Scientist: The target is a DUF1292 domain-containing protein from Halanaerobium: MSDGQFWIDEEKKQLVLSDGESESRFYIEDDLIIEGTKYLIIVDSEGDEDTAATVIKIINEGGEELIAPVEDEEEFKKVKHEYTTKG

The starting nanobody, numbered sequentially along the chain, is: QVQLVESGGGMVQPGGSLRLSCAASGFTFYANSMSWVRRAPGKGPEWVSTISALTGSTSYADSVKGRFTISRDNAKNTLYLQMNSLKPEDTALYYCARFDITRNARVEYHWGQGTQVTVSS

Predicted complex (target, then binder):
Amino acid sequence: MSDGQFWIDEEKKQLVLSDGESESRFYIEDDLIIEGTKYLIIVDSEGDEDTAATVIKIINEGGEELIAPVEDEEEFKKVKHEYTTKG
Amino acid sequence: QVQLVESGGGMVQPGGSLRLSCAASGFTFYANSMSWVRRAPGKGPEWVSTISALTGSTSYADSVKGRFTISRDNAKNTLYLQMNSLKPEDTALYYCARFDITRNARVEYHWGQGTQVTVSS
């Protein structure tokens, strides 16, 4: 593939992003399923930014799993609501 | 187009205070965690503070804990950094920053031009 890749390190519970030259690793704090879409709540595993949670979603295109940012306001509000009320 | 515009810098004496602002546009501000990063003369970038979009939790570098407060106003698409008890070592160019994870599984960073803070007697 000409793009970066991602996978889950199940032992460390981390999302790993790689562009072939470097890796970025994020702890998976939680996952949610909302209306059939899977979201990951991730935190940078490096540096002093360990409280900054980020939301991504897993989508399927052409039989392949891809990650995507949550950019829609109402979609993000649903994720925030679910995360903060079910905890 | 993503834009981040920092302001509020200036010259102050040690012990003084400043409030920095960062006006954001071109992306969904409230869905993005935001950070302040600074670059002192002759040094590389140093992370200062982050505020989480999801939880509102804040974090700070040890060098600024108890003196700096990050906050945001999502209705105004504005990030803030309240800096109290300023020291000469806080002298730096301050940037607001966001990182994003793209569909290509890449981490991207965006930052503005920065606002200068100078703490000198």
């Amino acid at each position: 593939m000409s793009d970066g890749q991602f996978w889950i390190d199940e032992e460390k519970k981390q999302l790993v992003l790689s562009d072939g030259e470097s890796e970025s690793r994020f702890y998976i704090e939680d996952d949610l399923i909302i209306e059939g879409t899977k979201y990951l709540i991730i935190v940078d595993s490096e540096g002093d930014e360990d409280t900054a949670a980020t939301v991504i979603k897993i989508i399927n295109e052409g039989g392949e799993e891809l990650i995507a940012p949550v950019e829609d306001e109402e979609e993000f509000k649903k994720v925030k609501h679910e995360y903060t009320t079910k905890g | 187009q993503v834009q981040l515009v920092e302001s509020g810098g200036g010259m102050v004496q040690p012990g003084g205070s400043l409030r920095l602002s960062c006006a954001a546009s071109g992306f969904t501000f409230y869905a993005n965690s935001m950070s302040w990063v600074r670059r002192a003369p002759g040094k590389g970038p140093e992370w200062v503070s982050t505020i989480s979009a999801l939880t509102g939790s804040t974090s700070y570098a040890d060098s600024v804990k108890g003196r700096f407060t990050i906050s945001r106003d999502n209705a105004k698409n504005t990030l803030y950094l309240q800096m109290n008890s300023l020291k000469p070592e806080d002298t730096a160019l301050y940037y607001c920053a966001r990182f994003d994870i793209t569909r290509n599984a890449r981490v991207e960073y965006h930052w503005g031009q920065g606002t200068q803070v100078t703490v000198s007697s």

Colleague: All the structures and binding outcomes here come from computation rather than measurement.

Scientist: What happens with Arg103→Ile and Val107→Ala together, in the binder's CDR3?

Colleague: Predicted binding is weaker, so the starting design remains the baseline. Arg103 forms a salt bridge with target Glu61 and rests against target Ala68, while Val107 contacts target Phe26. The candidate cannot be placed reliably on the target. Losing the charge, shrinking the hydrophobic side chain, or both could be responsible.

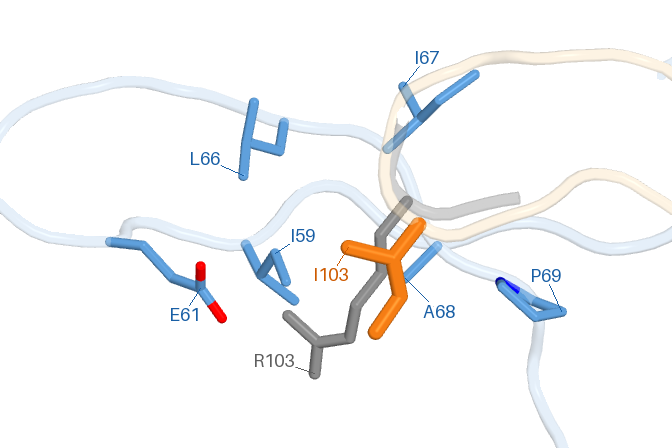
Arg103→Ile near target Glu61 and Ala68, with the old side chain gray, the new one orange and target residues blue. Dashes in these pictures mark polar contacts in a single prediction; the text goes by what most predictions agree on, which may be fewer bonds.

Scientist: What about Tyr30→Ala in CDR1?

Colleague: It is predicted to be harmless, but brings no gain and is not kept. Tyrosine lies against target Glu73 and Phe76 and hydrogen-bonds to the Glu73 backbone. Alanine only grazes those residues, and binder Trp47 also loses contact with target Asp48. The aromatic ring appears dispensable despite its contacts.

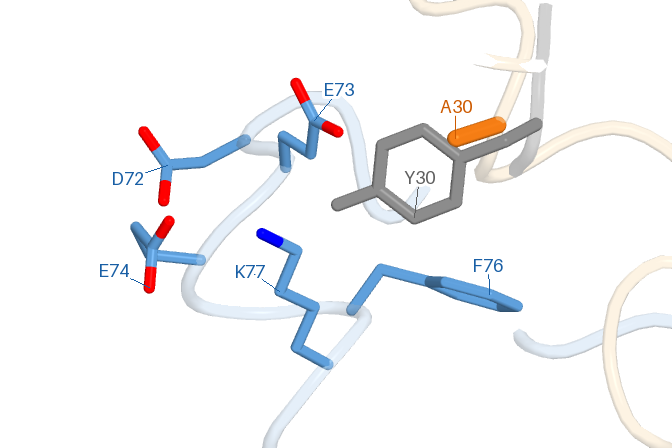
Tyr30→Ala beside target Glu73, Phe76 and Lys77.

Scientist: And Arg103→Ile by itself?

Colleague: Computed binding goes down, and the baseline stays. Isoleucine cannot form arginine's salt bridge with target Glu61, a plausible cause, although there is no dependable bound structure to inspect. This replacement is enough to do harm, which leaves the effect of Val107→Ala unresolved.

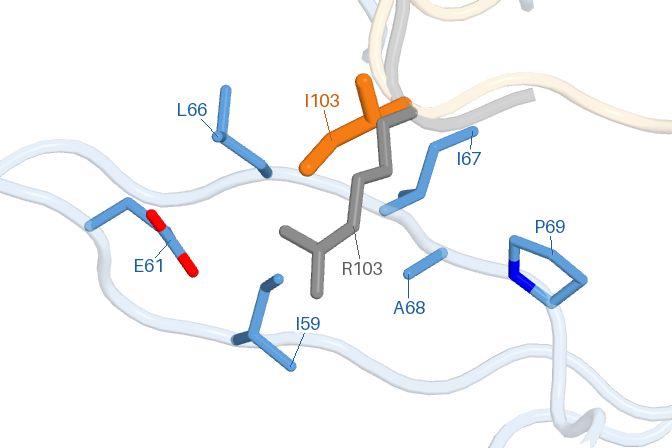
Arg103→Ile with target Ile59, Glu61 and Ala68.

Scientist: How does Ala105→Trp in CDR3 fare?

Colleague: Predicted affinity falls, so alanine stays. Its methyl group fits against target Gly4, Gln5 and Ile67. Tryptophan's much larger ring system may not have room there, but the candidate's placement is too uncertain to show a clash.

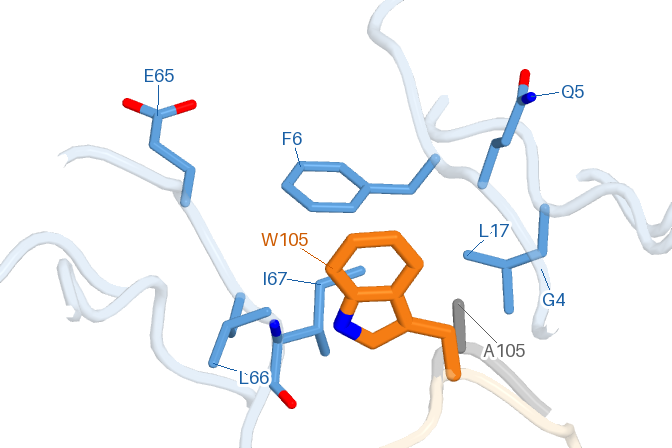
Ala105→Trp near target Gly4, Gln5 and Ile67.

Scientist: Suppose Ala31→Val in CDR1 comes with Ala105→Pro?

Colleague: The pair is predicted to be harmful, and neither is kept. In the baseline, Ala31 touches target Phe76 and Ala105 sits against target Gly4 and Gln5; the new contacts cannot be assigned. Proline restricts the backbone and might disturb the neighbouring hydrogen bond between binder Asn104 and target Gly4, but this candidate does not separate the replacements.

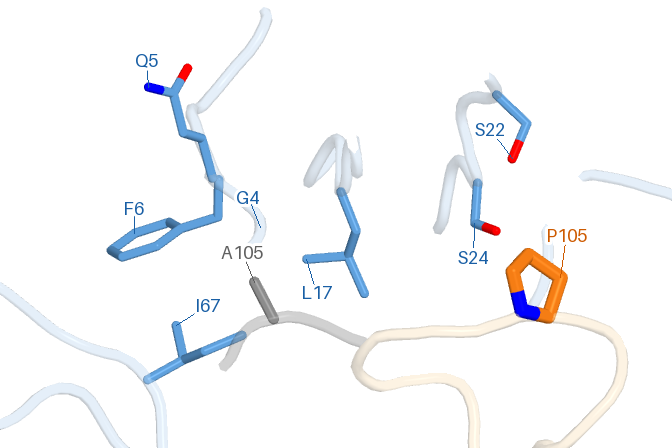
Ala105→Pro laid onto the baseline's pose, near target Gly4, Gln5 and Phe6.

Scientist: Does Ser57→Met in CDR2 change anything?

Colleague: Predicted binding is about the same, and serine stays. Neither side chain holds a lasting contact with the target, so methionine's extra hydrophobic surface seems to go unused. Binder Thr28 gains contact with target Glu71, without evident benefit.

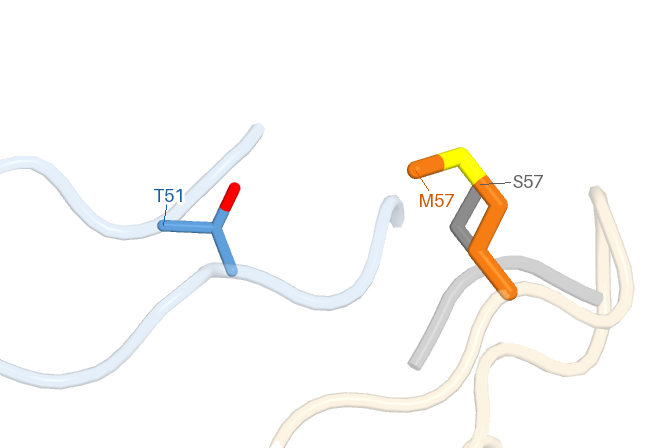
Ser57→Met with target Thr51.

Scientist: What does Leu54→Glu do in the same loop?

Colleague: The modelled interaction gets weaker, so leucine is retained. It nestles among target Ile41, Val55, Phe76, Lys80 and Tyr83, a largely hydrophobic patch formed by strand and helix residues. The glutamate candidate has no trustworthy bound arrangement. Burying a carboxylate there probably costs more than the nearby lysine can repay.

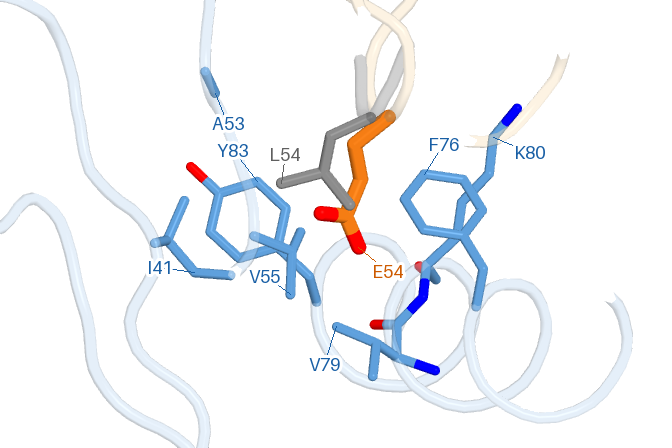
Leu54→Glu laid onto the baseline's pose, among target Ile41, Val55, Phe76, Lys80 and Tyr83.

Scientist: How about Arg103→Leu?

Colleague: Predicted binding is weaker, and arginine stays. As with isoleucine, the new contacts are uncertain. Neither hydrophobic shape substitutes for arginine, suggesting that its charge and its reach toward target Glu61 are what count.

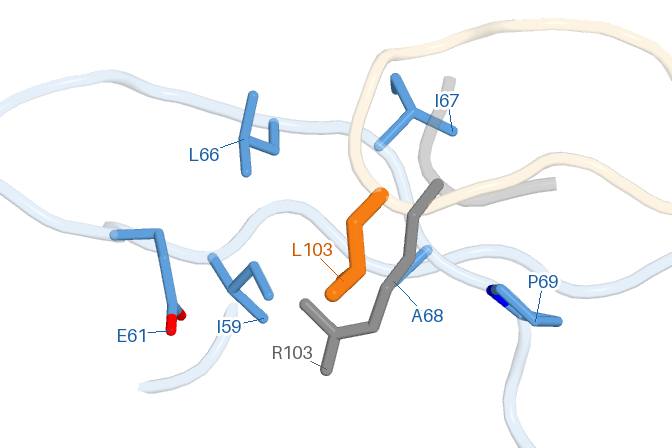
Arg103→Leu near target Glu61, Leu66 and Ala68.

Scientist: What comes of Gly56→Asp in CDR2?

Colleague: Predicted affinity rises, and this candidate becomes the baseline. Glycine has no consistent partner, whereas aspartate forms a salt bridge with Lys80 on the target's helix. The backbone of binder Ala53 also gains a hydrogen bond to that lysine. These gains apparently outweigh the loss of hydrogen bonds from binder Tyr30 and Ser33 to the target backbone, and of binder Trp47's contact with target Asp48.

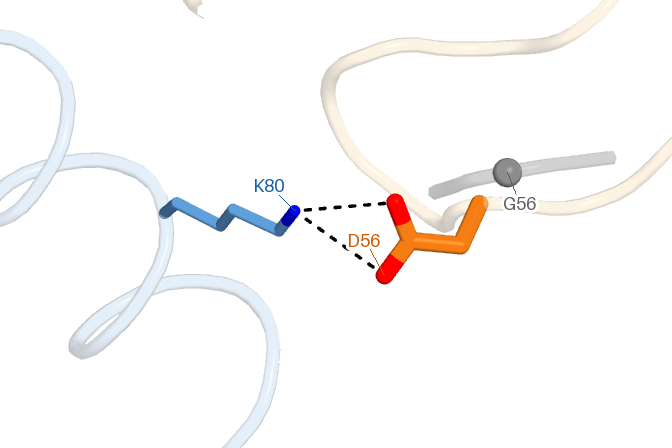
Gly56→Asp with target Lys80.

Scientist: With Asp56 in place, what about Thr28→Arg in CDR1?

Colleague: Computed binding goes down, so threonine stays. Both residues contact target Glu71 and hydrogen-bond to its backbone. Arginine adds a salt bridge to Glu71 but gives up contact with target Glu73. Contacts shift elsewhere too: binder Ala53 loses target Phe76, and binder Leu54 trades target Val55 for Phe76. The new charge pair may not compensate for the altered fit.

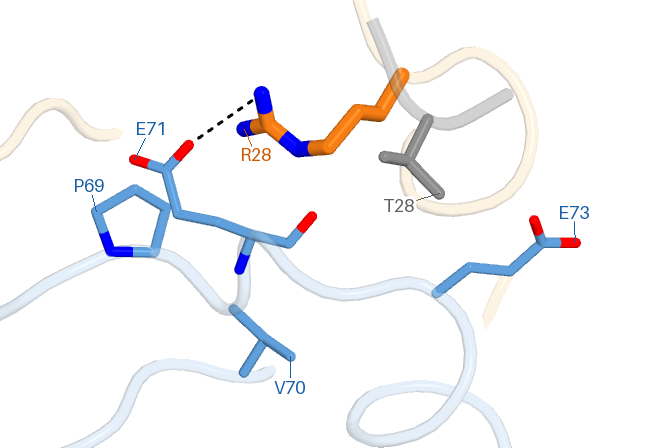
Thr28→Arg beside target Glu71 and Glu73.

Scientist: And Phe99→Leu in CDR3?

Colleague: The modelled interaction is essentially unchanged, and so is the baseline. Phenylalanine contacts target Phe26 and Thr54, while leucine keeps only Phe26. A smaller hydrophobic side chain seems sufficient against that ring.

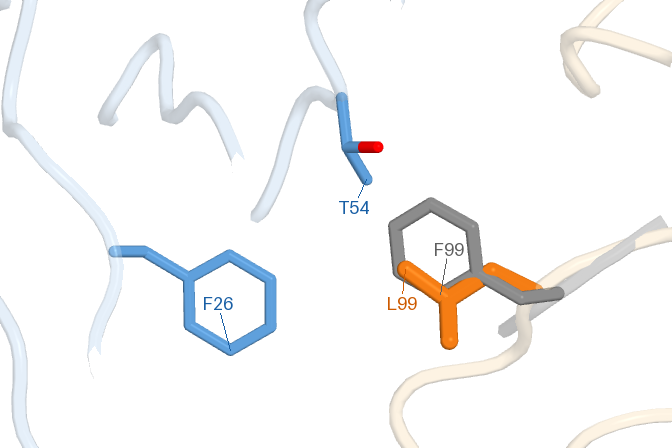
Phe99→Leu with target Phe26 and Thr54.

Scientist: What is the effect of Arg106→Lys, also in CDR3?

Colleague: Predicted affinity holds steady, and the replacement is not carried forward. Arginine brushes target Ser2 and Gly4, and lysine makes similarly faint contact with target Met1 and Asp19. Keeping the charge at a loosely engaged position plausibly changes little.

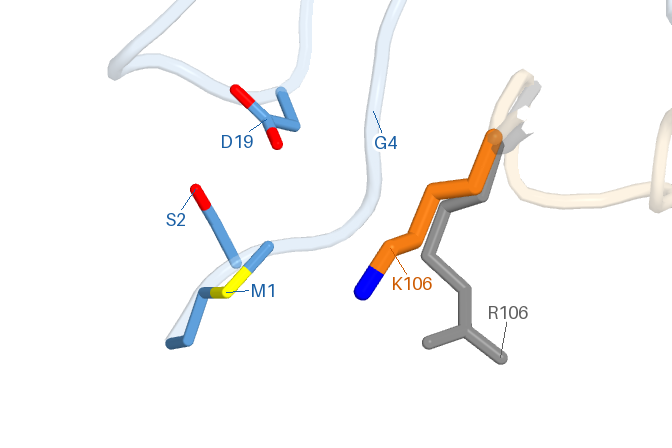
Arg106→Lys near target Met1, Ser2, Gly4 and Asp19.

Scientist: How do Tyr30→Ser in CDR1 and Asp100→Lys in CDR3 do together?

Colleague: Predicted binding is stronger, and both join Asp56 in the baseline. Serine gives up tyrosine's close contacts with target Glu73, Phe76 and Lys77. Asp100 hardly reaches target Pro69, whereas lysine lies against it and forms a salt bridge with target Glu71.

In the starting design, Asp100 sits near that same negatively charged glutamate, so charge reversal is an appealing explanation. Neither replacement appears alone, however, so the credit belongs to the pair.

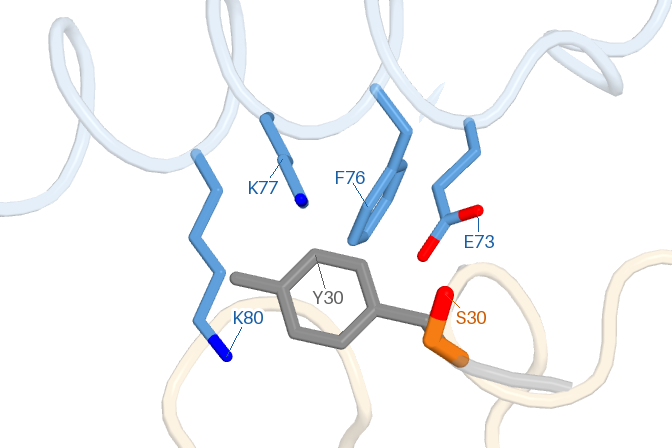
Tyr30→Ser beside target Glu73, Phe76 and Lys77.

Scientist: What about Ser33→Asn in CDR1?

Colleague: It is predicted to be helpful and enters the baseline. Serine only skims Ala52 and Ala53 in a target loop. Asparagine settles against target Ala52 and hydrogen-bonds to the backbone of target Ala53, although binder Phe99 loses contact with target Thr54. The longer amide side chain probably reaches that backbone more readily than serine's short hydroxyl.

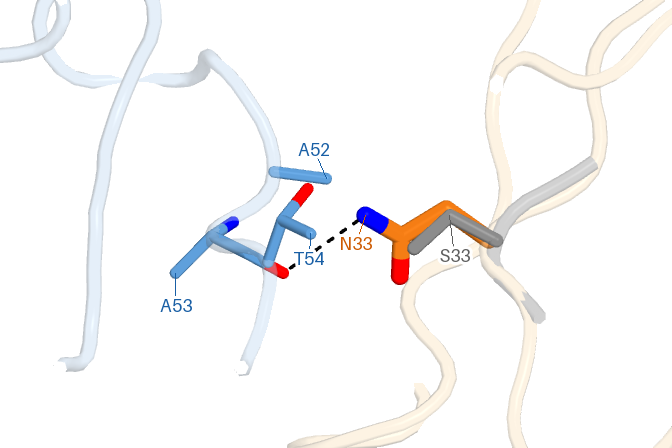
Ser33→Asn with target Ala52, Ala53 and Thr54.

Scientist: How does Ala31→Met in the same binder loop compare?

Colleague: Predicted affinity falls, and alanine stays. Alanine contacts target Phe76, while methionine also spreads across target Val70, Glu71, Asp72 and Glu73. Despite some gains elsewhere, binder Thr28 loses its hydrogen bond to the Glu71 backbone, and binder Leu54 and Lys100 lose contact with target Val55 and Pro69, respectively. The added bulk may push its neighbours out of position.

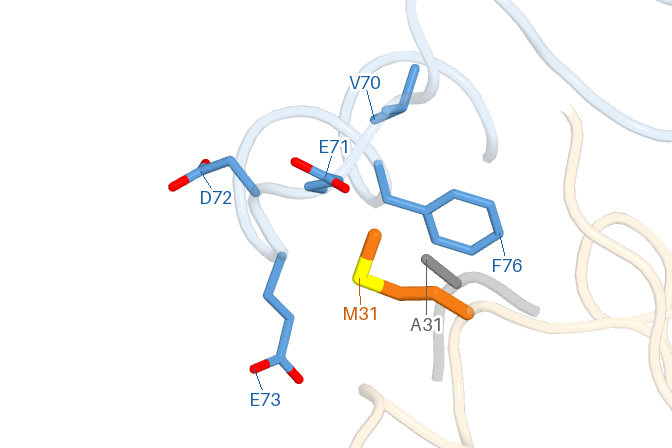
Ala31→Met near target Val70, Glu71, Asp72, Glu73 and Phe76.

Scientist: And Ala31→Leu?

Colleague: That is predicted to be harmful too, leaving the baseline as it is. Leucine reaches target Glu71 and Glu73 as well as Phe76, and binder Thr28 again loses its hydrogen bond. The shared loss suggests that larger side chains here interfere with that bond.

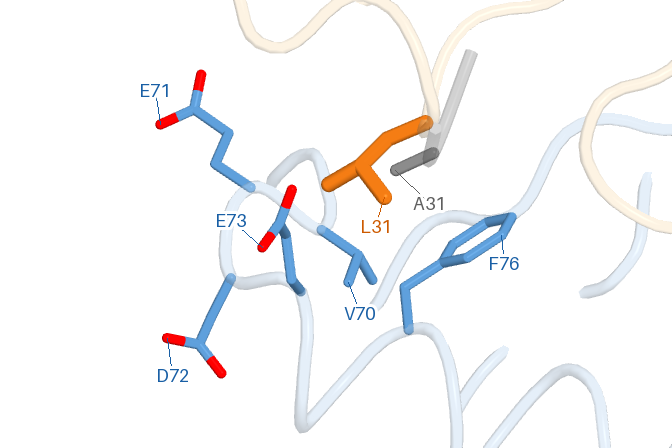
Ala31→Leu beside target Glu71, Glu73 and Phe76.

Scientist: What does Ala31→Val do alone?

Colleague: Computed binding stays about level, so alanine is retained. Valine touches the same target residues as leucine, but binder Thr28 keeps its hydrogen bond, consistent with a size limit. Binder Ser30 gains a hydrogen bond to target Glu73, while binder Lys100 loses contact with target Pro69. This also points toward proline as the problem in the earlier pairing, though the baseline differs.

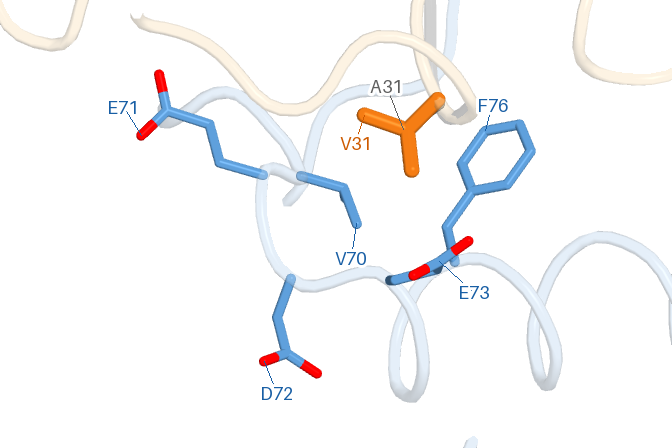
Ala31→Val with target Glu71, Glu73 and Phe76.

Scientist: Which design comes out best overall?

Colleague: The one carrying Tyr30→Ser, Ser33→Asn, Gly56→Asp and Asp100→Lys. Its predicted binding is far stronger than the starting design's, and its interface is modelled with confidence. Its sequence is: QVQLVESGGGMVQPGGSLRLSCAASGFTFSANNMSWVRRAPGKGPEWVSTISALTDSTSYADSVKGRFTISRDNAKNTLYLQMNSLKPEDTALYYCARFKITRNARVEYHWGQGTQVTVSS

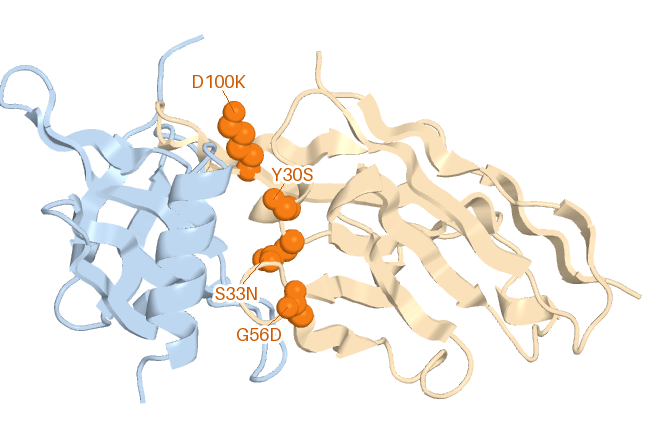
The whole final complex, with the target pale blue, the binder pale orange and side chains that differ from the start as orange spheres.

Scientist: So what does this target want from a binder?

Colleague: The predictions favor hydrophobic contacts supported by well-placed charges. Binder Leu54 occupies the patch around target Ile41, Val55, Phe76 and Tyr83. Binder Phe99, Ile101 and Val107 gather around target Phe26, with leucine serving about equally at 99; the other two are not varied alone. The favored charges are binder Asp56 facing target Lys80, binder Arg103 facing target Glu61 and, in combination with Ser30, binder Lys100 facing target Glu71.

They also favor hydrogen bonds to the target's backbone, from binder Thr28 to Glu71 and from binder Asn33 to Ala53, along with small side chains at binder positions 31 and 105: alanine or valine at the former, alanine at the latter. Binder positions 30, 57 and 106 tolerate the replacements considered.

The binder choices to avoid, on these predictions, are glutamate at 54, isoleucine or leucine at 103, arginine at 28, methionine or leucine at 31, and tryptophan or possibly proline at 105. An extra contact, even a salt bridge, has to be weighed against what it displaces.